This minibinder was designed against a YciI family protein from Alphaproteobacteria; the stretch used here may be one domain of it.

Target sequence: MYIITLTLTGLKSKAPDFIAAHNAWITQGFDDGVFVLVGGLKPQGGGVILAGGSDITSIEERVSEDPFVAEGIAIPHIQEVAPARTDPRLSFLSCASS

Starting design: SDADEQEAMKVLRQMIKAMKKAAPVLVKEADEAKARKVLGEIFKKYEPKVPDDPELKYILRERFKFLFNAIIRRVQAAKAAQ

Predicted complex (target, then binder):
């Protein structure tokens, strides 16, 4: 599984021009069955995404298509995680890459 | 300034376009040392065009690093498949 962090840059004042496209990109990630959770980072803002799957190359390509990443509004970081233990409600995450 | 921000966004788009154009050939050749050199030359071409603002330079460098690492991963995978 992957933890994706989107850190806002000094170009965040440009975010309103791209927010609709960014939200559509998020929706597509859920519709594709890739995104599990999307949330805001506190206290400053920016975002976090939990994504399933075992293919870092496909995750990198997907993140590159985020309008915020493409325009320099956000800097992405992808952390791969091999789940060791999960709550039973999240057992599907244990089937990720080995 | 807003003008500096617009110029940086333009340079970023140009650099990413150049990297994406080079990537299929670099992956097919599966030569990591050559890929690192070619991508480094692209960075050297575009980085000086960014206005002299530490934040704008940082944005370009971080976006370059992200795509650079993604391309190098694909080059390494192509080599391993030979």
């Amino acid at each position: 599984m992957y933890i994706i962090t989107l850190t806002l840059t000094g170009l965040k004042s440009k975010a309103p021009d791209f927010i609709a496209a960014h939200n559509a990109w998020i929706t597509q990630g859920f519709d594709d069955g890739v995104f599990v959770l999307v949330g805001g980072l506190k206290p400053q803002g920016g975002g976090v995404i939990l994504a399933g799957g075992s293919d870092i190359t496909s995750i990198e390509e997907r993140v590159s298509e985020d309008p915020f990443v493409a325009e320099g509004i956000a800097i992405p970081h992808i952390q791969e995680v091999a789940p060791a233990r999960t709550d039973p409600r999240l057992s599907f995450l244990s089937c990720a890459s080995s | 300034s807003d003008a500096d921000e617009q110029e940086a966004m333009k340079v970023l788009r140009q650099m990413i376009k150049a990297m994406k154009k080079a990537a299929p050939v670099l992956v097919k050749e599966a030569d990591e040392a050559k890929a690192r050199k070619v991508l480094g030359e692209i960075f050297k071409k575009y980085e000086p065009k960014v206005p002299d603002d530490p934040e704008l330079k940082y944005i370009l460098r971080e976006r370059f690093k992200f795509l650079f690492n993604a391309i190098i991963r694909r080059v390494q995978a192509a080599k391993a498949a030979q």

The structures were model-generated and the effects on binding were predicted by scoring their interfaces, so nothing here was measured.

The starting design was an 82-residue helical protein that used two of its helices, the first and the third, to hold the target. On helix 1, the binder's Asp2 and Glu5 formed salt bridges with the target's Lys14, Met9 lay against the target's Leu11 and Lys14, and Arg13 paired with the target's Glu71. On helix 3, the binder's Glu55 hydrogen-bonded to the backbone of the target's Gly10, while Ile59 rested on Thr9, Leu11 and Gly72. Further along, Phe66 filled a patch made by the target's Glu60, Val63, Pro76 and Ile78, and Arg73 paired with Glu60. The target surface was therefore mixed: a greasy strip around Leu11 and Ile75, one lysine, and a helix rich in glutamates.

Each design below changed one or two residues of the best design so far.

## Design 1: Met9→Ala

This swap, in the middle of helix 1's contact face, scored far below the starting design, which stayed the best so far. Met9 had covered the target's Leu11 and Lys14. Ala9 reached neither and made only slight contact with Glu71, while the binder's Arg73 also lost its contact with the target's Ile56. Alanine was probably too small to replace the nonpolar surface that methionine had supplied.

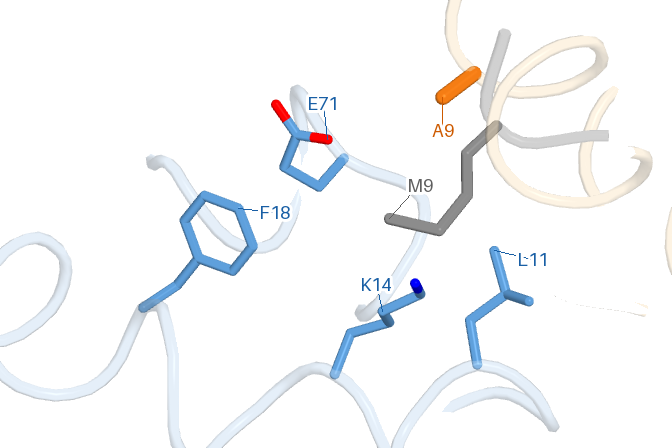
Met9→Ala, with the old side chain in gray, the new one in orange and the target's Leu11, Lys14, Phe18 and Glu71 in blue. The close-ups each come from a single predicted structure, whose polar contacts are dashed; the discussion ignores those that don't recur across predictions.

## Design 2: Leu12→Ile

One position before Arg13 on helix 1, this swap scored about level with the best design so far and was not carried forward. Leu12 had only grazed the target's Ala70, Glu71 and Gly72, and Ile12 held no lasting contact. Around it, Met9 moved from Lys14 toward Glu71 and Gly72, Arg13 lost its salt bridge with Glu71, and Ile59 let go of Gly72. The two side chains are alike in size and greasiness, which may be why little changed overall.

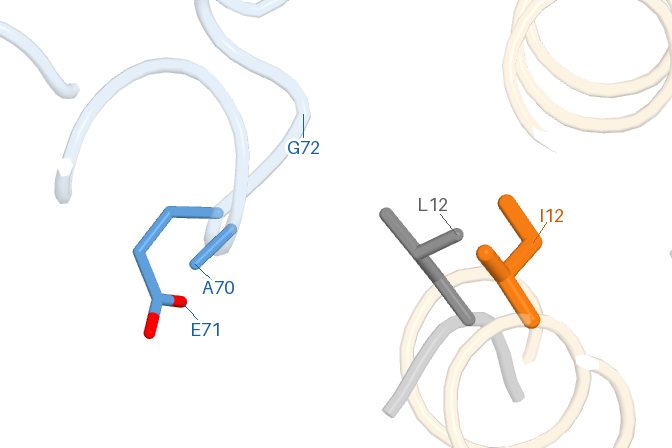
Leu12→Ile beside the target's Ala70, Glu71 and Gly72.

## Design 3: Glu55→Arg

At the start of helix 3's contact face, this swap was expected to hurt binding badly, and Glu55 was kept. Arg55 still hydrogen-bonded to the backbone of the target's Gly10 but no longer packed against that residue. Elsewhere, Asp2 and Glu5 lost their salt bridges with Lys14, and Ile59 lost Gly72. The hydrogen bond alone evidently did not preserve the score; the longer, oppositely charged side chain may have suited this spot poorly.

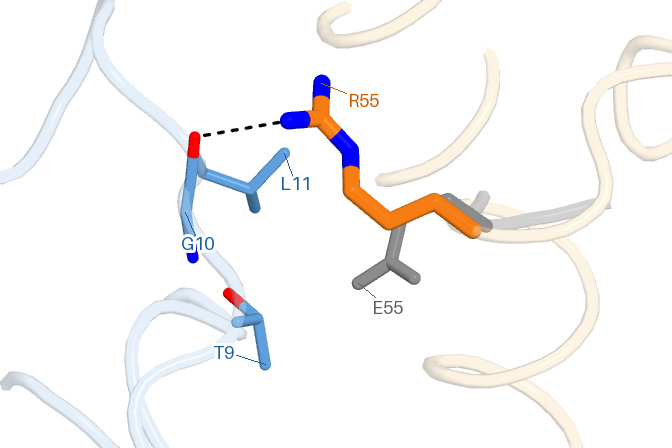
Glu55→Arg near the target's Thr9, Gly10 and Leu11.

## Design 4: Glu5→Lys + Glu62→Asp

This pair, one swap on each contact helix, scored far below the best design so far and was dropped. Glu5 had packed on the target's Leu11 and paired with Lys14, while Glu62 had packed on Ile75. The new complex was not modelled with enough certainty to read contacts for either replacement. Lys5 would put a positive charge near the target's own lysine, a likely source of repulsion, but the pair does not show which swap did the damage.

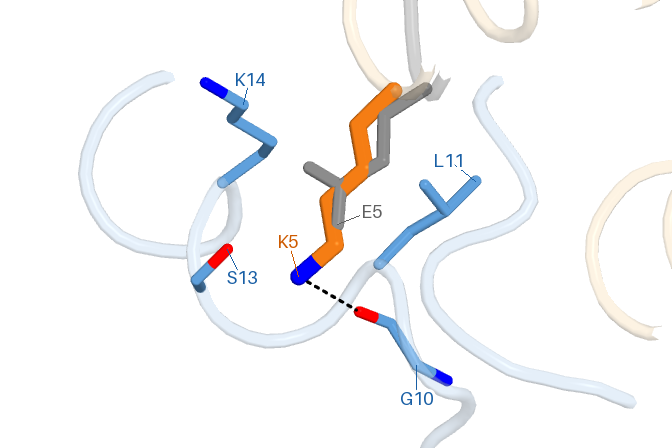
Glu5→Lys with the target's Gly10, Leu11, Ser13 and Lys14.

## Design 5: Glu7→Ala + Arg73→His

Combining a swap on helix 1 with one late in helix 3 scored above the starting design, and both changes were carried forward. Residue 7 had no lasting target contact before or after. Arg73 had packed on the target's Ile56 and Glu60 and formed a salt bridge with Glu60; His73 kept the packing on Glu60 and replaced the salt bridge with a hydrogen bond. Histidine can still serve a glutamate as a polar partner, but the contacts do not explain the gain, and the two swaps were not tested apart.

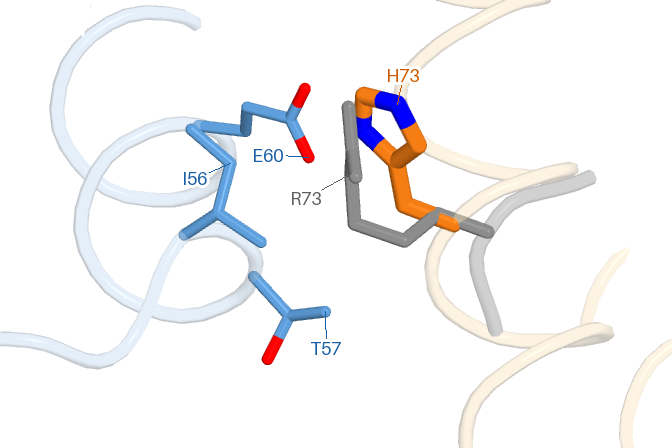
Arg73→His facing the target's Ile56, Thr57 and Glu60.

## Design 6: Glu55→Leu

Returning to position 55, this swap scored far below the best design so far, so Glu55 stayed. The glutamate had hydrogen-bonded to the backbone of the target's Gly10. With leucine there, the model gave no trustworthy placement, so no new contacts can be described. Leucine's side chain cannot form hydrogen bonds, and losing that link probably contributed.

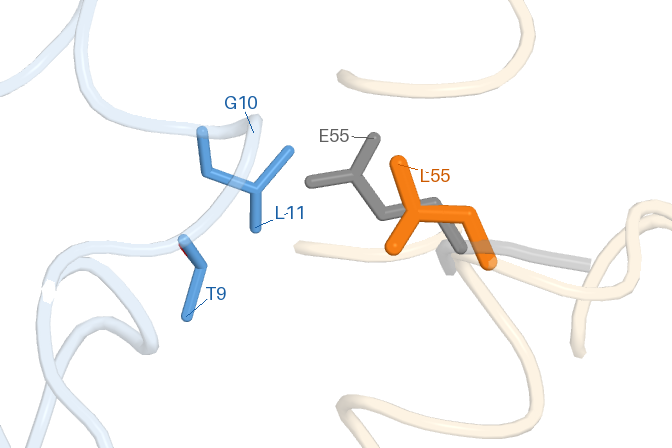
Glu55→Leu near the target's Thr9, Gly10 and Leu11.

## Design 7: Arg13→Glu

Reversing the charge at this helix 1 position was expected to hurt, and the swap was not kept. Arg13 had formed a salt bridge with the target's Glu71, whereas Glu13 had no lasting contact. Met9 shifted from Lys14 to Glu71 and Gly72, and Ile59 lost Gly72. The likeliest reason is simple: two negative charges repel, so a glutamate could not take over arginine's role opposite Glu71.

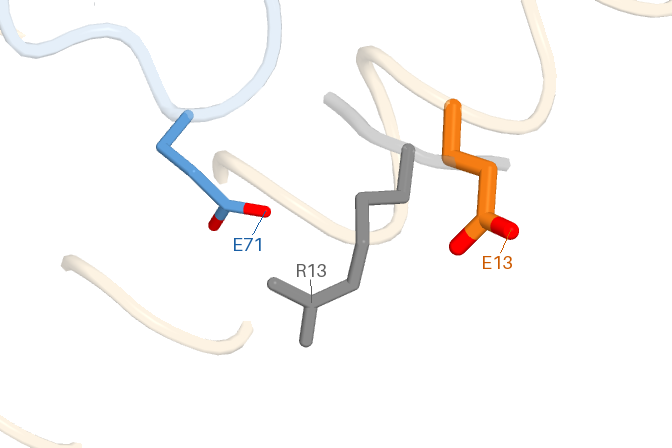
Arg13→Glu opposite the target's Glu71.

## Design 8: Ala77→Lys

Near the end of helix 3, this swap scored above the best design so far and replaced it. Ala77 had made no lasting contact with the target. Lys77 formed a salt bridge with the target's Asp55, adding an interaction where there had been none. The match of opposite charges plausibly accounts for the predicted gain.

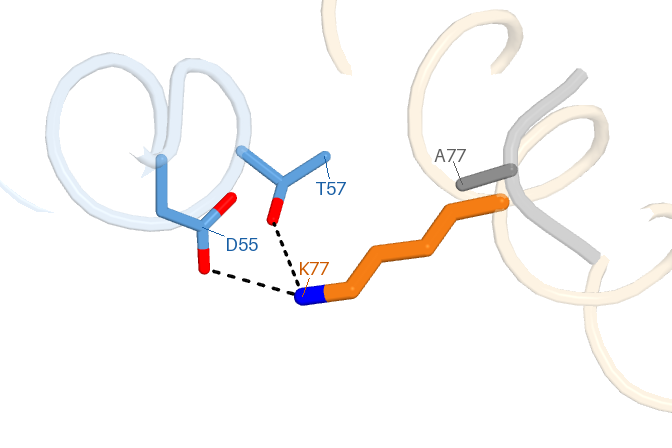
Ala77→Lys with the target's Asp55 and Thr57.

## Design 9: Ile59→Ser

In the middle of helix 3's contact face, this swap was expected to hurt severely, and Ile59 was retained. The isoleucine had packed on the target's Thr9, Leu11 and Gly72; Ser59 only brushed Thr9 and Ile75. His73 gained contact with Ile56, but Asp2 and Glu5 lost their salt bridges with Lys14, and Leu12 lost Glu71. A small polar side chain was probably a poor substitute for a bulky nonpolar one beside Leu11.

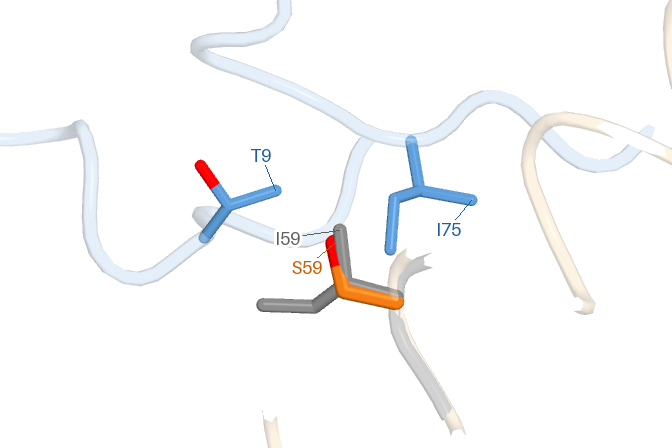
Ile59→Ser with the target's Thr9 and Ile75, the old binder laid onto the new pose.

## Design 10: Leu12→Tyr + Arg13→Lys

These neighboring swaps on helix 1 together scored below the best design so far, and neither was kept. Leu12 had packed on the target's Glu71; Tyr12 made only faint contact with Leu11 and Glu71. Lys13 preserved the salt bridge with Glu71 that Arg13 had made. The bulkier tyrosine may have fitted less well, but the pair leaves open how much each swap contributed.

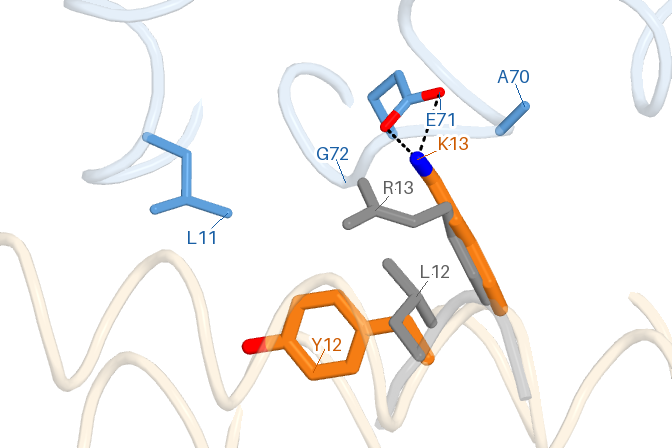
Leu12→Tyr and Arg13→Lys beside the target's Leu11, Ala70, Glu71 and Gly72.

## Design 11: Glu62→Asp

Tested alone this time, the helix 3 swap scored far below the best design so far, and Glu62 remained. Both the old glutamate and the new aspartate packed on the target's Ile75. Met9 even gained contact with Leu11, and Tyr58 with Ile75. Aspartate has the same charge but a shorter side chain; beyond that difference, the contacts do not explain so large a drop.

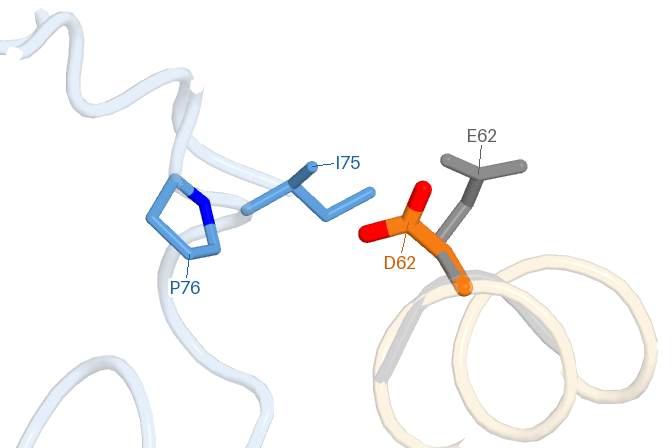
Glu62→Asp near the target's Ile75 and Pro76.

## Design 12: Glu5→Asp

Near the start of helix 1, this swap scored about the same as the best design so far, which was left unchanged. Glu5 had packed on the target's Leu11 and Lys14 and paired with Lys14. Asp5 kept only the contact with Leu11, while Met9 gained contact with Leu11. The shorter acid may have reached Lys14 less easily, yet losing that salt bridge carried no clear predicted cost here.

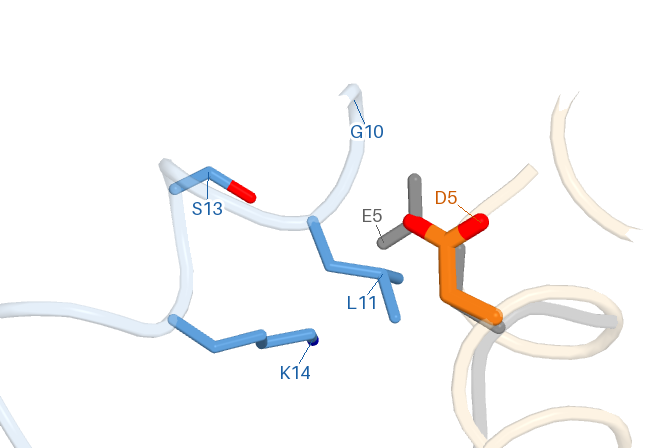
Glu5→Asp with the target's Gly10, Leu11, Ser13 and Lys14.

## Design 13: Leu56→Glu

This swap, next to Glu55 on helix 3, scored far below the best design so far and was rejected. Leu56 had touched the target's Leu11 only lightly, and Glu56 held no lasting contact. His73 gained Ile56, but Asp2 and Glu5 lost their salt bridges with Lys14, and Met9 lost its packing there. Placing a charge beside a greasy residue was probably unfavorable, though the small direct contact alone does not account for the size of the fall.

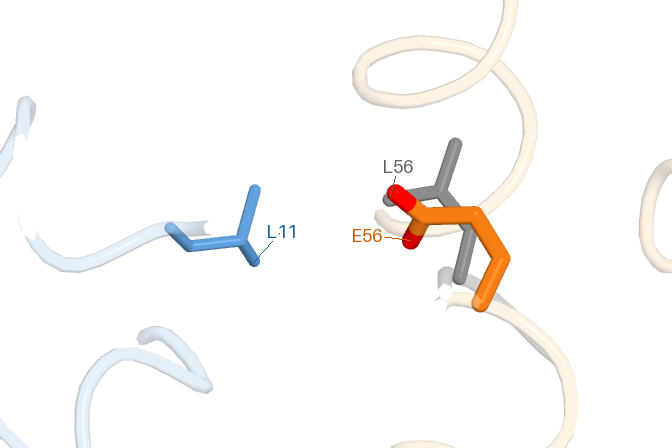
Leu56→Glu near the target's Leu11.

## Design 14: Lys20→Tyr + Ala70→Ile

With one change on each contact helix, this design was expected to bind far less well, and both original residues stayed. Lys20 had formed a salt bridge with the target's Glu65; Tyr20 only skimmed Ser64. Residue 70 packed on Glu60 before and after. Arg74 exchanged Thr57 for a salt bridge with Glu61, and Met9 gained Leu11, but Phe66 lost Glu60 and Lys77 lost its salt bridge with Asp55. Tyrosine lacks lysine's positive charge, a plausible part of the loss, but the two swaps cannot be separated.

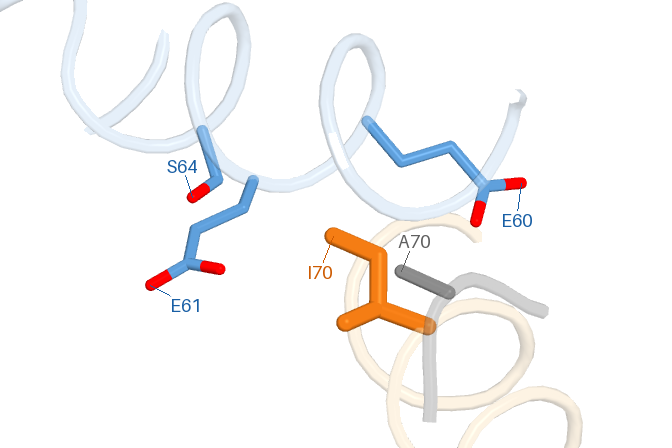
Ala70→Ile beside the target's Glu60, Glu61 and Ser64.

## Design 15: Ile16→Arg

On helix 1, between Arg13 and Lys20, this swap scored above the best design so far and took its place. Ile16 had made no lasting contact. Arg16 formed a salt bridge with the target's Glu65, hydrogen-bonded to the backbone of Ser64 and packed on Ala70. Lys20 also gained a salt bridge with Glu61 and a hydrogen bond to Ser64, while Met9 gained Leu11. Leu12 lost Glu71 and Arg63 lost Val69. A long, positive side chain probably suited this acidic stretch.

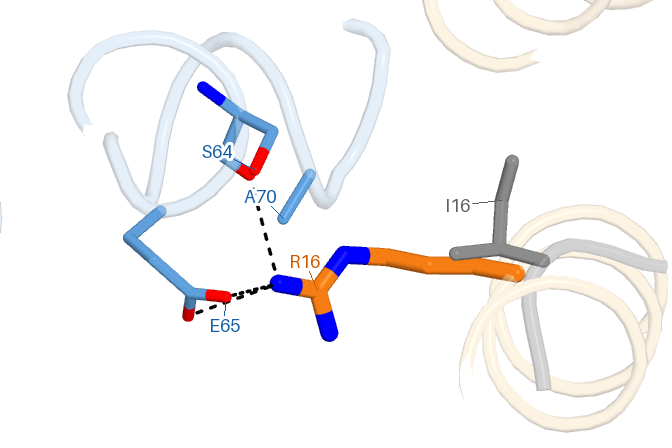
Ile16→Arg with the target's Ser64, Glu65 and Ala70.

## Design 16: Glu62→Asp

Repeated with Arg16 now in place, the swap again scored below the best design so far, and Glu62 was kept. Both side chains packed on the target's Ile75. Arg63 gained contacts with Val69, Gly72 and Pro76 but lost its hydrogen bond to the backbone of Ala70, and Glu55 no longer packed on Gly10. That last loss may have mattered, but the contacts give no clear reason for the result.

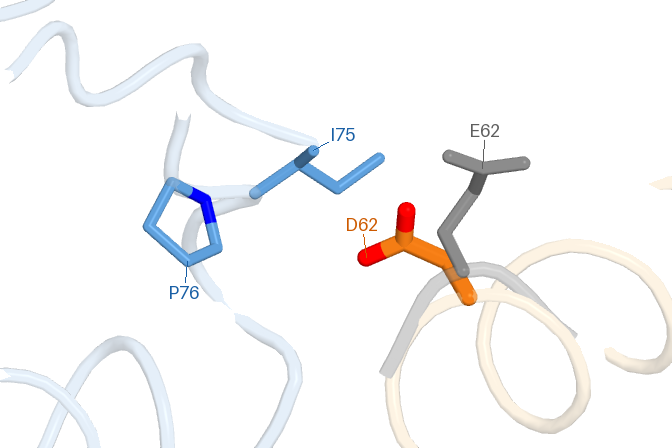
Glu62→Asp near the target's Ile75 and Pro76, in the design carrying Arg16.

## What this target wants from a binder

The overall best was the design carrying Glu7→Ala, Arg73→His, Ala77→Lys and Ile16→Arg, which scored far above the starting design.

Final design: SDADEQAAMKVLRQMRKAMKKAAPVLVKEADEAKARKVLGEIFKKYEPKVPDDPELKYILRERFKFLFNAIIHRVQKAKAAQ

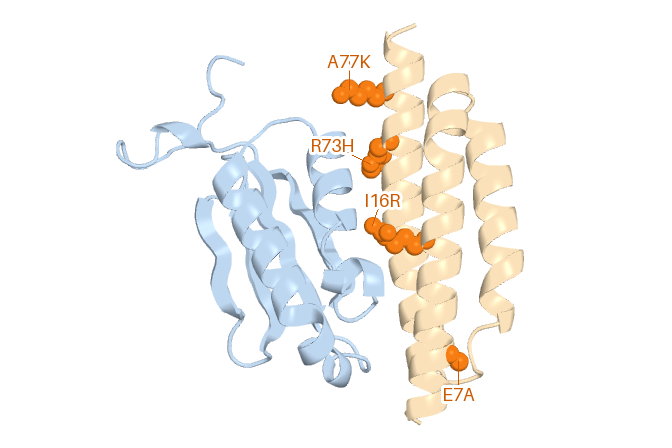
The whole final complex, with the target in pale blue, the binder in pale orange and the side chains that differ from the start as orange spheres.

The predictions favored a nonpolar core flanked by well-placed charges. Around the target's Leu11, they favored Met9, Leu56 and Ile59 on the binder; cutting Met9 to alanine, or putting a polar or charged residue at 56 or 59, was expected to hurt badly. Phe66 covered a further patch around Val63, Pro76 and Ile78, but it was never varied.

Against the target's acidic residues, the predictions favored positive side chains: Arg16 toward Glu65, Lys77 toward Asp55 and Arg13 toward Glu71. A glutamate at 13 was expected to hurt. Lys13 kept the salt bridge but was tried only alongside Tyr12, so its own effect is unknown. Lys20 also appeared useful, though its replacement was tested only together with Ile70. His73 belonged to a winning pair, so its share of that gain is uncertain.

Two glutamates deserved care. At 55, neither arginine nor leucine matched Glu55 beside Gly10. At 62, aspartate scored lower both times it was tested alone, for reasons the contacts leave unclear. Position 5 was more tolerant, with glutamate and aspartate scoring about equally near Lys14; lysine there was tried only with Asp62, so its separate cost is unknown. Position 12 accepted leucine or isoleucine about equally.

For a new binder to this site, the predictions favor keeping bulky nonpolar side chains over Leu11, placing lysine or arginine where it can reach an unpaired acid, and avoiding negative charge opposite Glu71.